# An antibody Fv against a helical patch of anthranilate phosphoribosyltransferase

The surface covered by the binder in this run was made of two helical stretches and the short loop between them. It belonged to anthranilate phosphoribosyltransferase from Pahsextavirus, of which the sequence here may be a single domain. The binder was an antibody Fv of 229 residues.

Target sequence: MYTNEMLEQVLTAMLDSGSIHEDTCHALLATNTKMIPRIGKFVEQGTLSIKTANSIMAGLRQLRANR

Starting heavy and light chains: VH: EVQLVESGPSLVKPSQTLSLTCSVTGDSVTRKAWNWIRKFPGNKLEFMGYISPDGKTYYKPSLKSRISITRDTSKNQYFLQLNSVTAEDTATYYCARSLSGDPDEPAPFNYWGQGTSVTVSS VL: DIQMTQTTSSLSASLGDGITISCRASQDINNALNWYQQKPDGTVKLLIYYTFFQYSGVPSRFSGSGSGTDYSLTISNLEQEDIATYFCQQNKNYRPTFGGGTKLEIK

This is the structural model for those sequences.
């Protein structure tokens, strides 16, 4: 449902605006798990804020809605 | 492994001060936000307030005139004082840790104590 | 304050069933909605946070959905250990509020 291609699009925009660190983007894209549990695990590990995770989800939902 | 344990009296007389302690193991009370939540008879939950990593506090407005949350970092404990109690303060009291310590980011409560029952009665 | 409503206070279901517990906010909470489980022994655990995110250690049969004012917790393949009361809670702002709870019984 959510793909790494979609995630990469969202993360690229967030990198450009400075709302996420490059290392975090790389780690998120390198992980091969379901999208929602993946993002949640990064929040629990402290490598993503809840605000950043919610922004990622908003971008993913927007991309899915545009199809 | 984070654990929280509430302690204090089970019975308090009206007009007195309710004082509770939360003892924390597995994490420091100087990290994340540390909360007090209570459950009234009938399953109604109420958030009461928290203490943030920098020691600042936030209190639910309806309680702010009678509530105090403090901590003792050397004992790794934090405390609730609720002044001028009435029978309406009868509840089970929980301490809880927020997922985040950022005061600008409201967060869910990811660790809870077992709860301690407090009755306010003459 | 934002009022949280769980219209169903009690729900009875059979082992292996799927159920959905509803939660409604009095205003848009922009997905800032969490779900907690309280077991009969009083133990409280976080299940789902920010509508979607399953907390670590929570079985995959628990999932959350919703947007705006309307939110749901879905539990599939019910097990005996799922007997509990389920609370929703909003943290859109610094004044979190809880729903009244939905007690799940296994018949």

On the target, the first stretch contributed I36, I39, G40, V43 and E44, the loop ran from G46 to S49, and the second stretch contributed I50, A53, N54, M57 and R61. Numbering is sequential along each chain, with no antibody scheme applied. Binder residues are labelled heavy or light, and all others belong to the target.

All structures and binding outcomes here were computed, and none was measured. Each step mutated the best design so far, called the reference. The first reference was the starting Fv, which could not be placed reliably on the target.

## 1. Heavy G to R at position 101, light F to V at position 52

Against the starting design, heavy G to R at position 101 together with light F to V at position 52 raised the predicted affinity. The Fv now had a defined placement, with heavy R101 in CDR-H3 against loop residue G46, and light V52 in CDR-L2 against I36 and M57. Arginine offered reach and valine a compact nonpolar surface, but this step could not divide the credit between them. The double mutant became the reference.

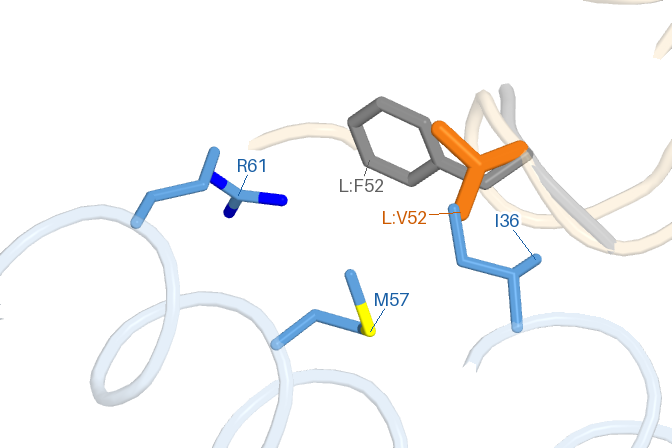
Light F to V at position 52 near target I36, M57 and R61, with the old side chain gray, the new one orange and the target's residues blue. These views use one predicted model apiece and draw its polar contacts as dashes; the text goes by what most predictions agree on, which may be fewer bonds.

## 2. Heavy S to D at position 100

The modelled interaction benefited from heavy S to D at position 100. The serine had only grazed I50, whereas the aspartate lay against S49 and I50 and hydrogen-bonded to the I50 backbone. Here the loop gives way to a helix, and the free backbone NH groups at the start of a helix are natural partners for a carboxylate, which may explain the gain.

The neighbours engaged too: heavy L99 met E44, and heavy R101 hydrogen-bonded to the backbones of G46 and T47. The mutation was kept.

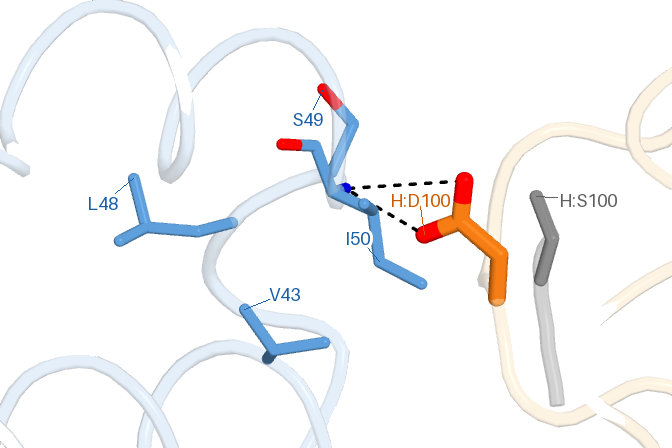
Heavy S to D at position 100, with target V43, L48, S49 and I50.

## 3. Heavy D to N at position 54

When heavy D to N at position 54 was modelled, the complex was greatly stabilized. Neither residue at this CDR-H2 position made a lasting contact with the target, and the one new contact lay elsewhere, between light Y49 and I50. Removing a negative charge may have acted indirectly, but the contacts did not account for so large a gain. Heavy N54 was carried forward.

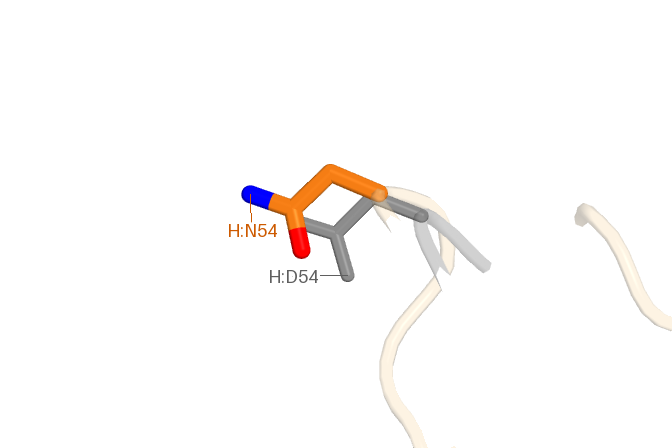
Heavy D to N at position 54, with no target residue close enough to be drawn.

## 4. Light F to I at position 53, light S to I at position 56

With light F to I at position 53 and light S to I at position 56 in the sequence, predicted affinity was much lower. In the reference, light F53 lay across I36, I39, G40, A53 and M57, bridging both helical stretches, while the backbone of light S56 hydrogen-bonded to E44. The variant had no dependable placement.

A branched isoleucine would plausibly cover that patch less well than a flat ring, though either mutation could have been responsible. Both were dropped.

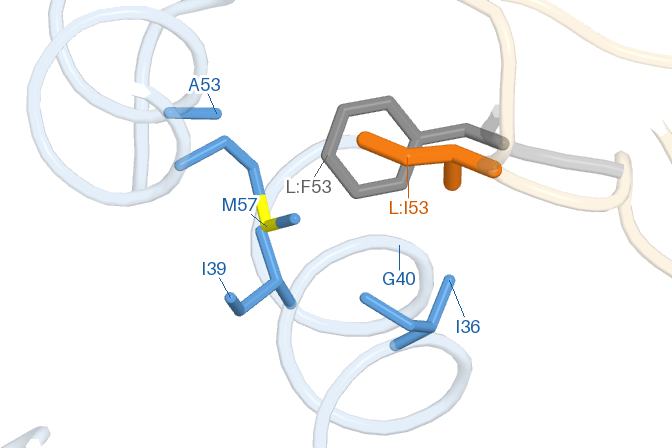
Light F to I at position 53, with target I36, I39, G40, A53 and M57.

## 5. Light Y to F at position 55

With light Y to F at position 55, the Fv was expected to bind far less avidly. Both rings rested against E44, and light S56 even gained a hydrogen bond to that glutamate. The missing hydroxyl may have mattered for solvation or for the shape of CDR-L2, but the contacts left the loss unexplained. The reference kept its tyrosine.

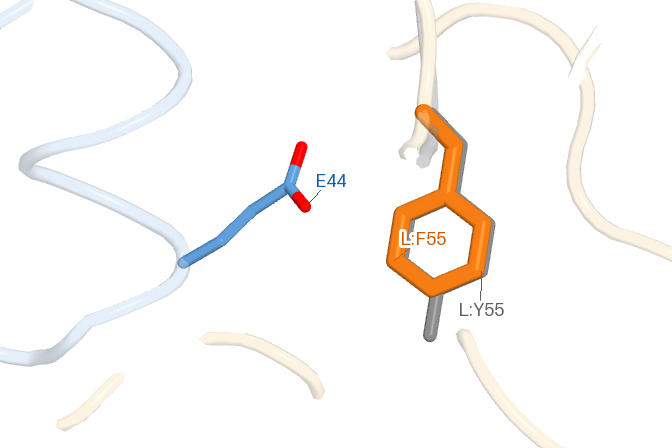
Light Y to F at position 55, beside target E44.

## 6. Heavy A to G at position 107

Heavy A to G at position 107 gave what was probably a better binder, by prediction. Neither alanine nor glycine held a contact with the target, so the interface offered no direct explanation. Glycine allows backbone angles that alanine disfavours, and it may have let CDR-H3 settle more comfortably. This variant became the reference.

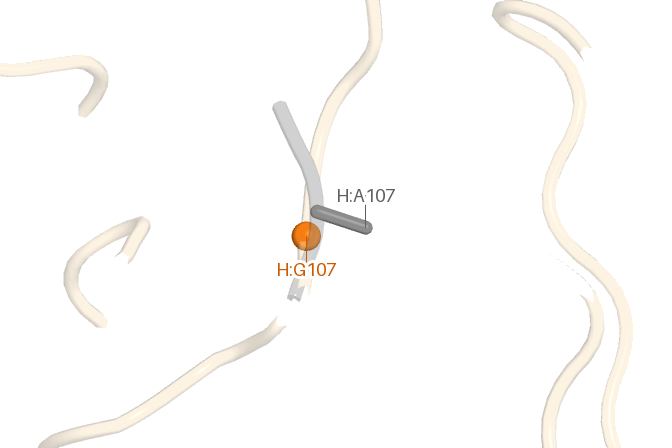
Heavy A to G at position 107, where no target residue is near enough to appear.

## 7. Heavy D to N at position 100, light Y to Q at position 49

Relative to the new reference, heavy D to N at position 100 combined with light Y to Q at position 49 sharply lowered the predicted affinity. The Fv could no longer be positioned with confidence.

Heavy D100 had touched S49 and I50 and bonded to the I50 backbone. Light Y49, a framework residue, had lain against V43, E44 and I50, with hydrogen bonds to E44 and the G40 backbone. The pair removed a charge and an aromatic ring at once, so neither could be blamed alone. Both mutations were discarded.

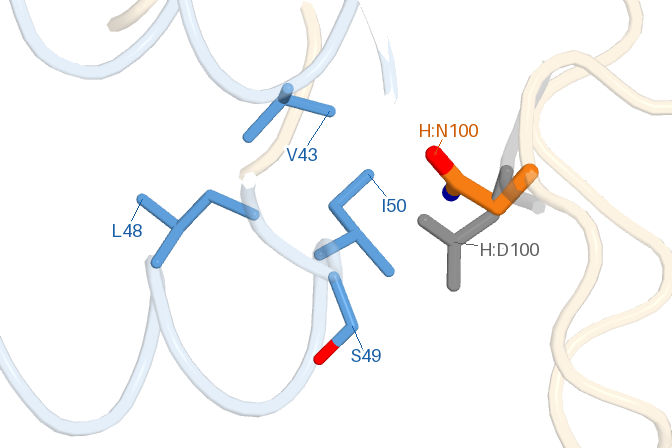
Heavy D to N at position 100, with the variant laid onto the earlier design's pose beside target V43, L48, S49 and I50.

## 8. Light Y to R at position 55

The computed interaction suffered badly from light Y to R at position 55. An arginine beside a glutamate might suggest a salt bridge, yet this one only brushed E44, where the tyrosine had sat firmly. Heavy L99 lost its contact with E44, light Y49 lost its hydrogen bond to it, and the backbone bond from light N30 to target N54 disappeared. The tyrosine seemed to support an arrangement that a flexible chain could not, and it stayed.

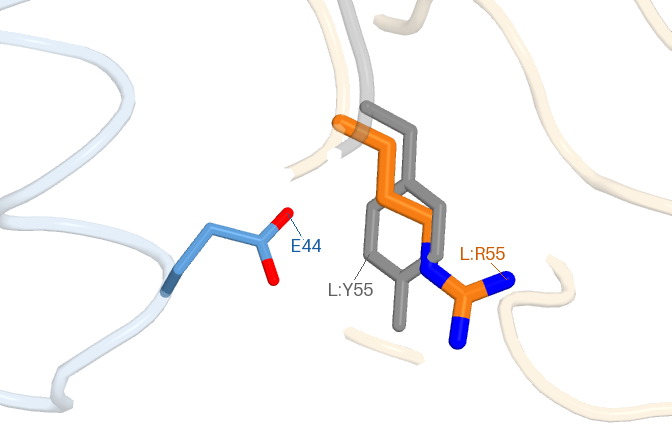
Light Y to R at position 55, next to target E44.

## 9. Light F to M at position 53

Modelling light F to M at position 53 strongly destabilized the complex. The phenylalanine's contacts across both helical stretches gave way to an uncertain placement of the whole Fv. Methionine is nonpolar and similar in size, so hydrophobicity alone was evidently insufficient. Target G40 and A53 present little or no side chain, and probably form a shallow floor suited to a rigid, flat ring. The reference was unchanged.

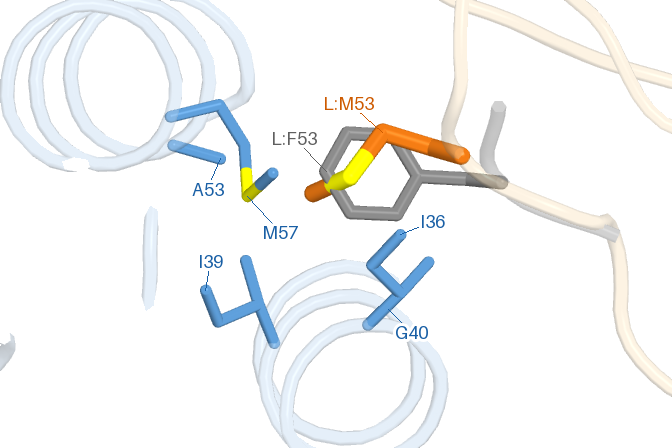
Light F to M at position 53, among target I36, I39, G40, A53 and M57.

## 10. Light Y to K at position 55

Once light Y to K at position 55 was introduced, expected affinity fell steeply. Like arginine, lysine made only glancing contact with E44. Heavy L99 again left that glutamate, and light Y49 lost both its hydrogen bond and its packing there. Positive charge had not substituted for tyrosine, and neither had a bare ring in step 5, so ring and hydroxyl both appeared to matter. The lysine was not kept.

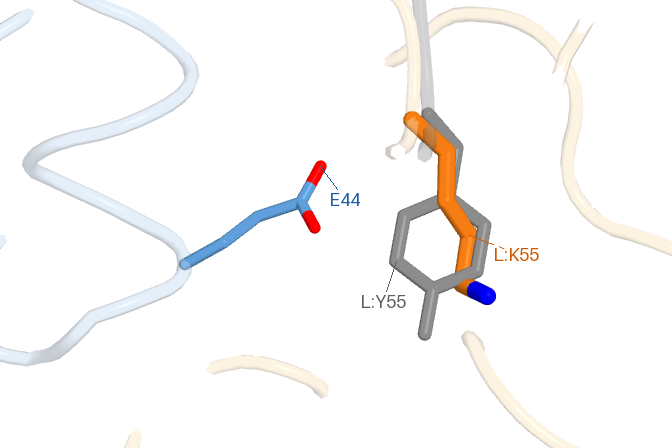
Light Y to K at position 55, alongside target E44.

## 11. Light V to L at position 52

With light V to L at position 52, the models suggested much weaker binding. Valine in the reference touched I36, and so did leucine, but light Y49 no longer lay against E44. The longer side chain may have nudged CDR-L2 and its neighbours out of register. That would fit the earlier move away from phenylalanine, although that mutation was never tested alone. Valine was retained.

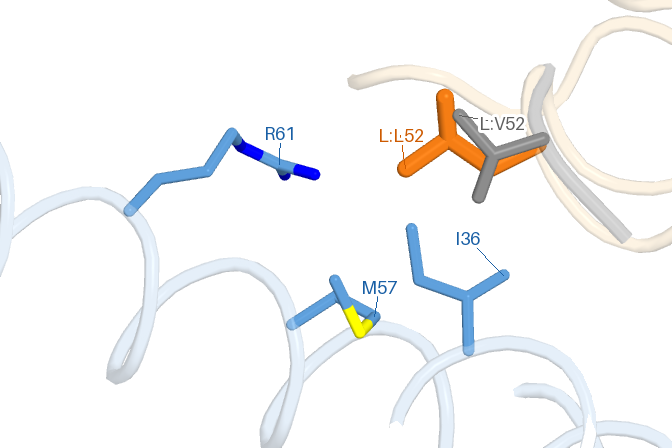
Light V to L at position 52, with target I36, M57 and R61.

## 12. Heavy D to S at position 100

Heavy D to S at position 100, a return to the starting residue, was predicted to make a worse binder. Serine again only skimmed I50, giving up the aspartate's backbone hydrogen bond and its contact with S49. Heavy L99 picked up I50, but light Y49 lost it, and heavy R101 lost its bond to the G46 backbone. This largely mirrored step 2 and supported the idea that aspartate anchored CDR-H3 at the start of the helix. Heavy D100 stayed.

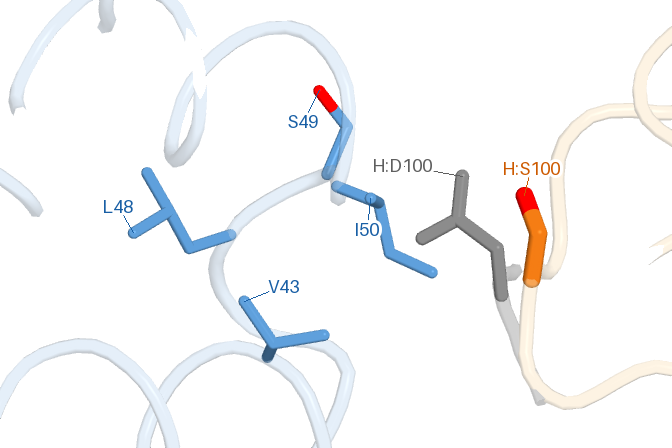
Heavy D to S at position 100, near target V43, L48, S49 and I50.

## 13. Light F to W at position 53

Measured against the reference model, light F to W at position 53 lowered the computed affinity. Tryptophan covered the same target residues as phenylalanine and added a hydrogen bond to the I36 backbone. The penalty was milder than with methionine, consistent with a preference for an aromatic ring. The contacts did not show why it lost ground, though the larger indole may have fitted less snugly. Phenylalanine remained.

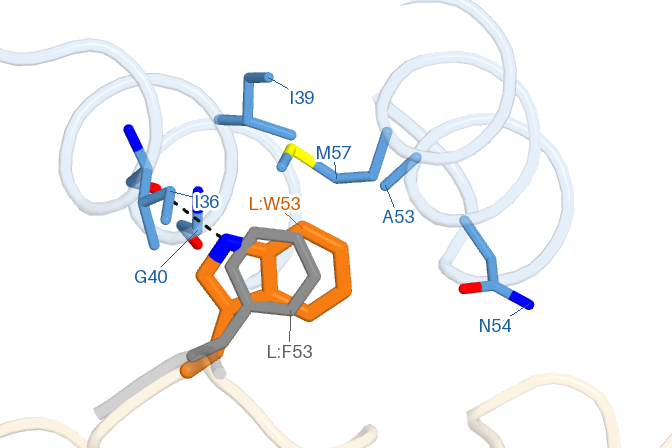
Light F to W at position 53, with target I36, I39, G40, A53, N54 and M57.

## 14. Heavy R to N at position 101

The predicted interaction suffered greatly with heavy R to N at position 101. Arginine had lain against G46 and hydrogen-bonded to its backbone, while asparagine held no lasting contact with the target. Asparagine can donate hydrogen bonds too, but it was probably too short to reach the loop. The mutation was rejected.

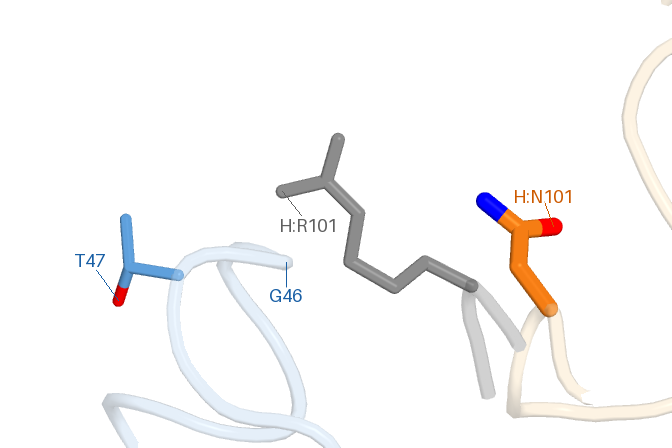
Heavy R to N at position 101, near target G46 and T47.

## 15. Heavy R to V at position 101

When heavy R to V at position 101 was modelled, the complex was heavily destabilized. Valine touched G46 and S49, but the hydrogen bond to G46 was gone and heavy D100 lost its own contact with S49. Taken with the asparagine result, this suggested that the position needed both length and a hydrogen-bond donor. The reference kept its arginine.

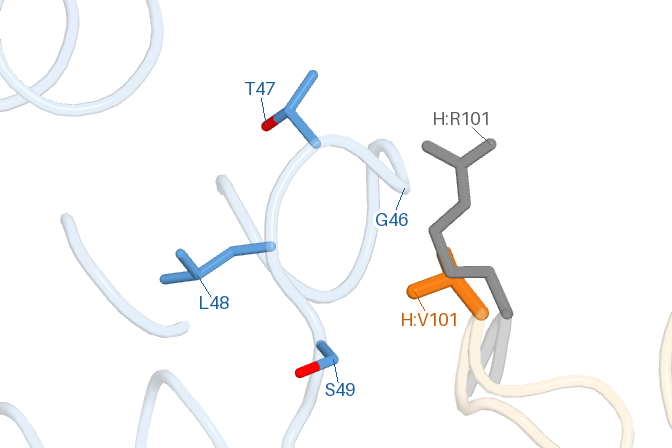
Heavy R to V at position 101, with target G46, T47, L48 and S49.

## The final design

The best design overall was the one reached in step 6. It carried heavy N54, D100, R101 and G107, and light V52. Its predicted binding was far better than that of the starting Fv, and its interface was modelled with confidence.

Final heavy and light chains: VH: EVQLVESGPSLVKPSQTLSLTCSVTGDSVTRKAWNWIRKFPGNKLEFMGYISPNGKTYYKPSLKSRISITRDTSKNQYFLQLNSVTAEDTATYYCARSLDRDPDEPGPFNYWGQGTSVTVSS VL: DIQMTQTTSSLSASLGDGITISCRASQDINNALNWYQQKPDGTVKLLIYYTVFQYSGVPSRFSGSGSGTDYSLTISNLEQEDIATYFCQQNKNYRPTFGGGTKLEIK

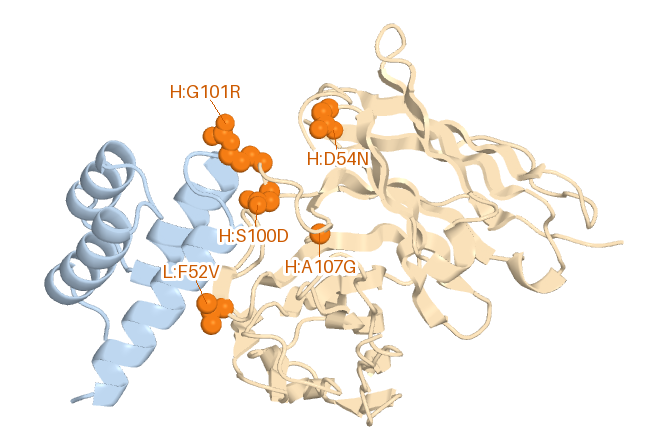
The whole final complex, with the target pale blue, the binder pale orange and the side chains that differ from the start as orange spheres.

## What this target wants from a binder

On the nonpolar helical face, the predictions favoured phenylalanine at light 53, spanning I36, I39, G40, A53 and M57, and a compact valine at light 52 against I36. Around E44 they favoured tyrosine at light 55, accompanied by light Y49, light S56 and heavy L99. Light Y50 against I50 and N54, heavy P108 against I50 and the light N30 backbone bond to N54 completed this side of the interface, though none of the three was varied.

Along the loop and the start of the next helix, the models favoured side chains that bonded to the target's backbone: a long donor, arginine, at heavy 101 for G46, and aspartate at heavy 100 for I50. Away from the interface they preferred asparagine at heavy 54 and glycine at heavy 107, for reasons the contacts did not reveal.

The predictions argued against methionine or tryptophan at light 53, leucine at light 52, serine at heavy 100 and short side chains at heavy 101. They also disfavoured removing the hydroxyl of light Y55 or trading that residue for a positive charge aimed at E44.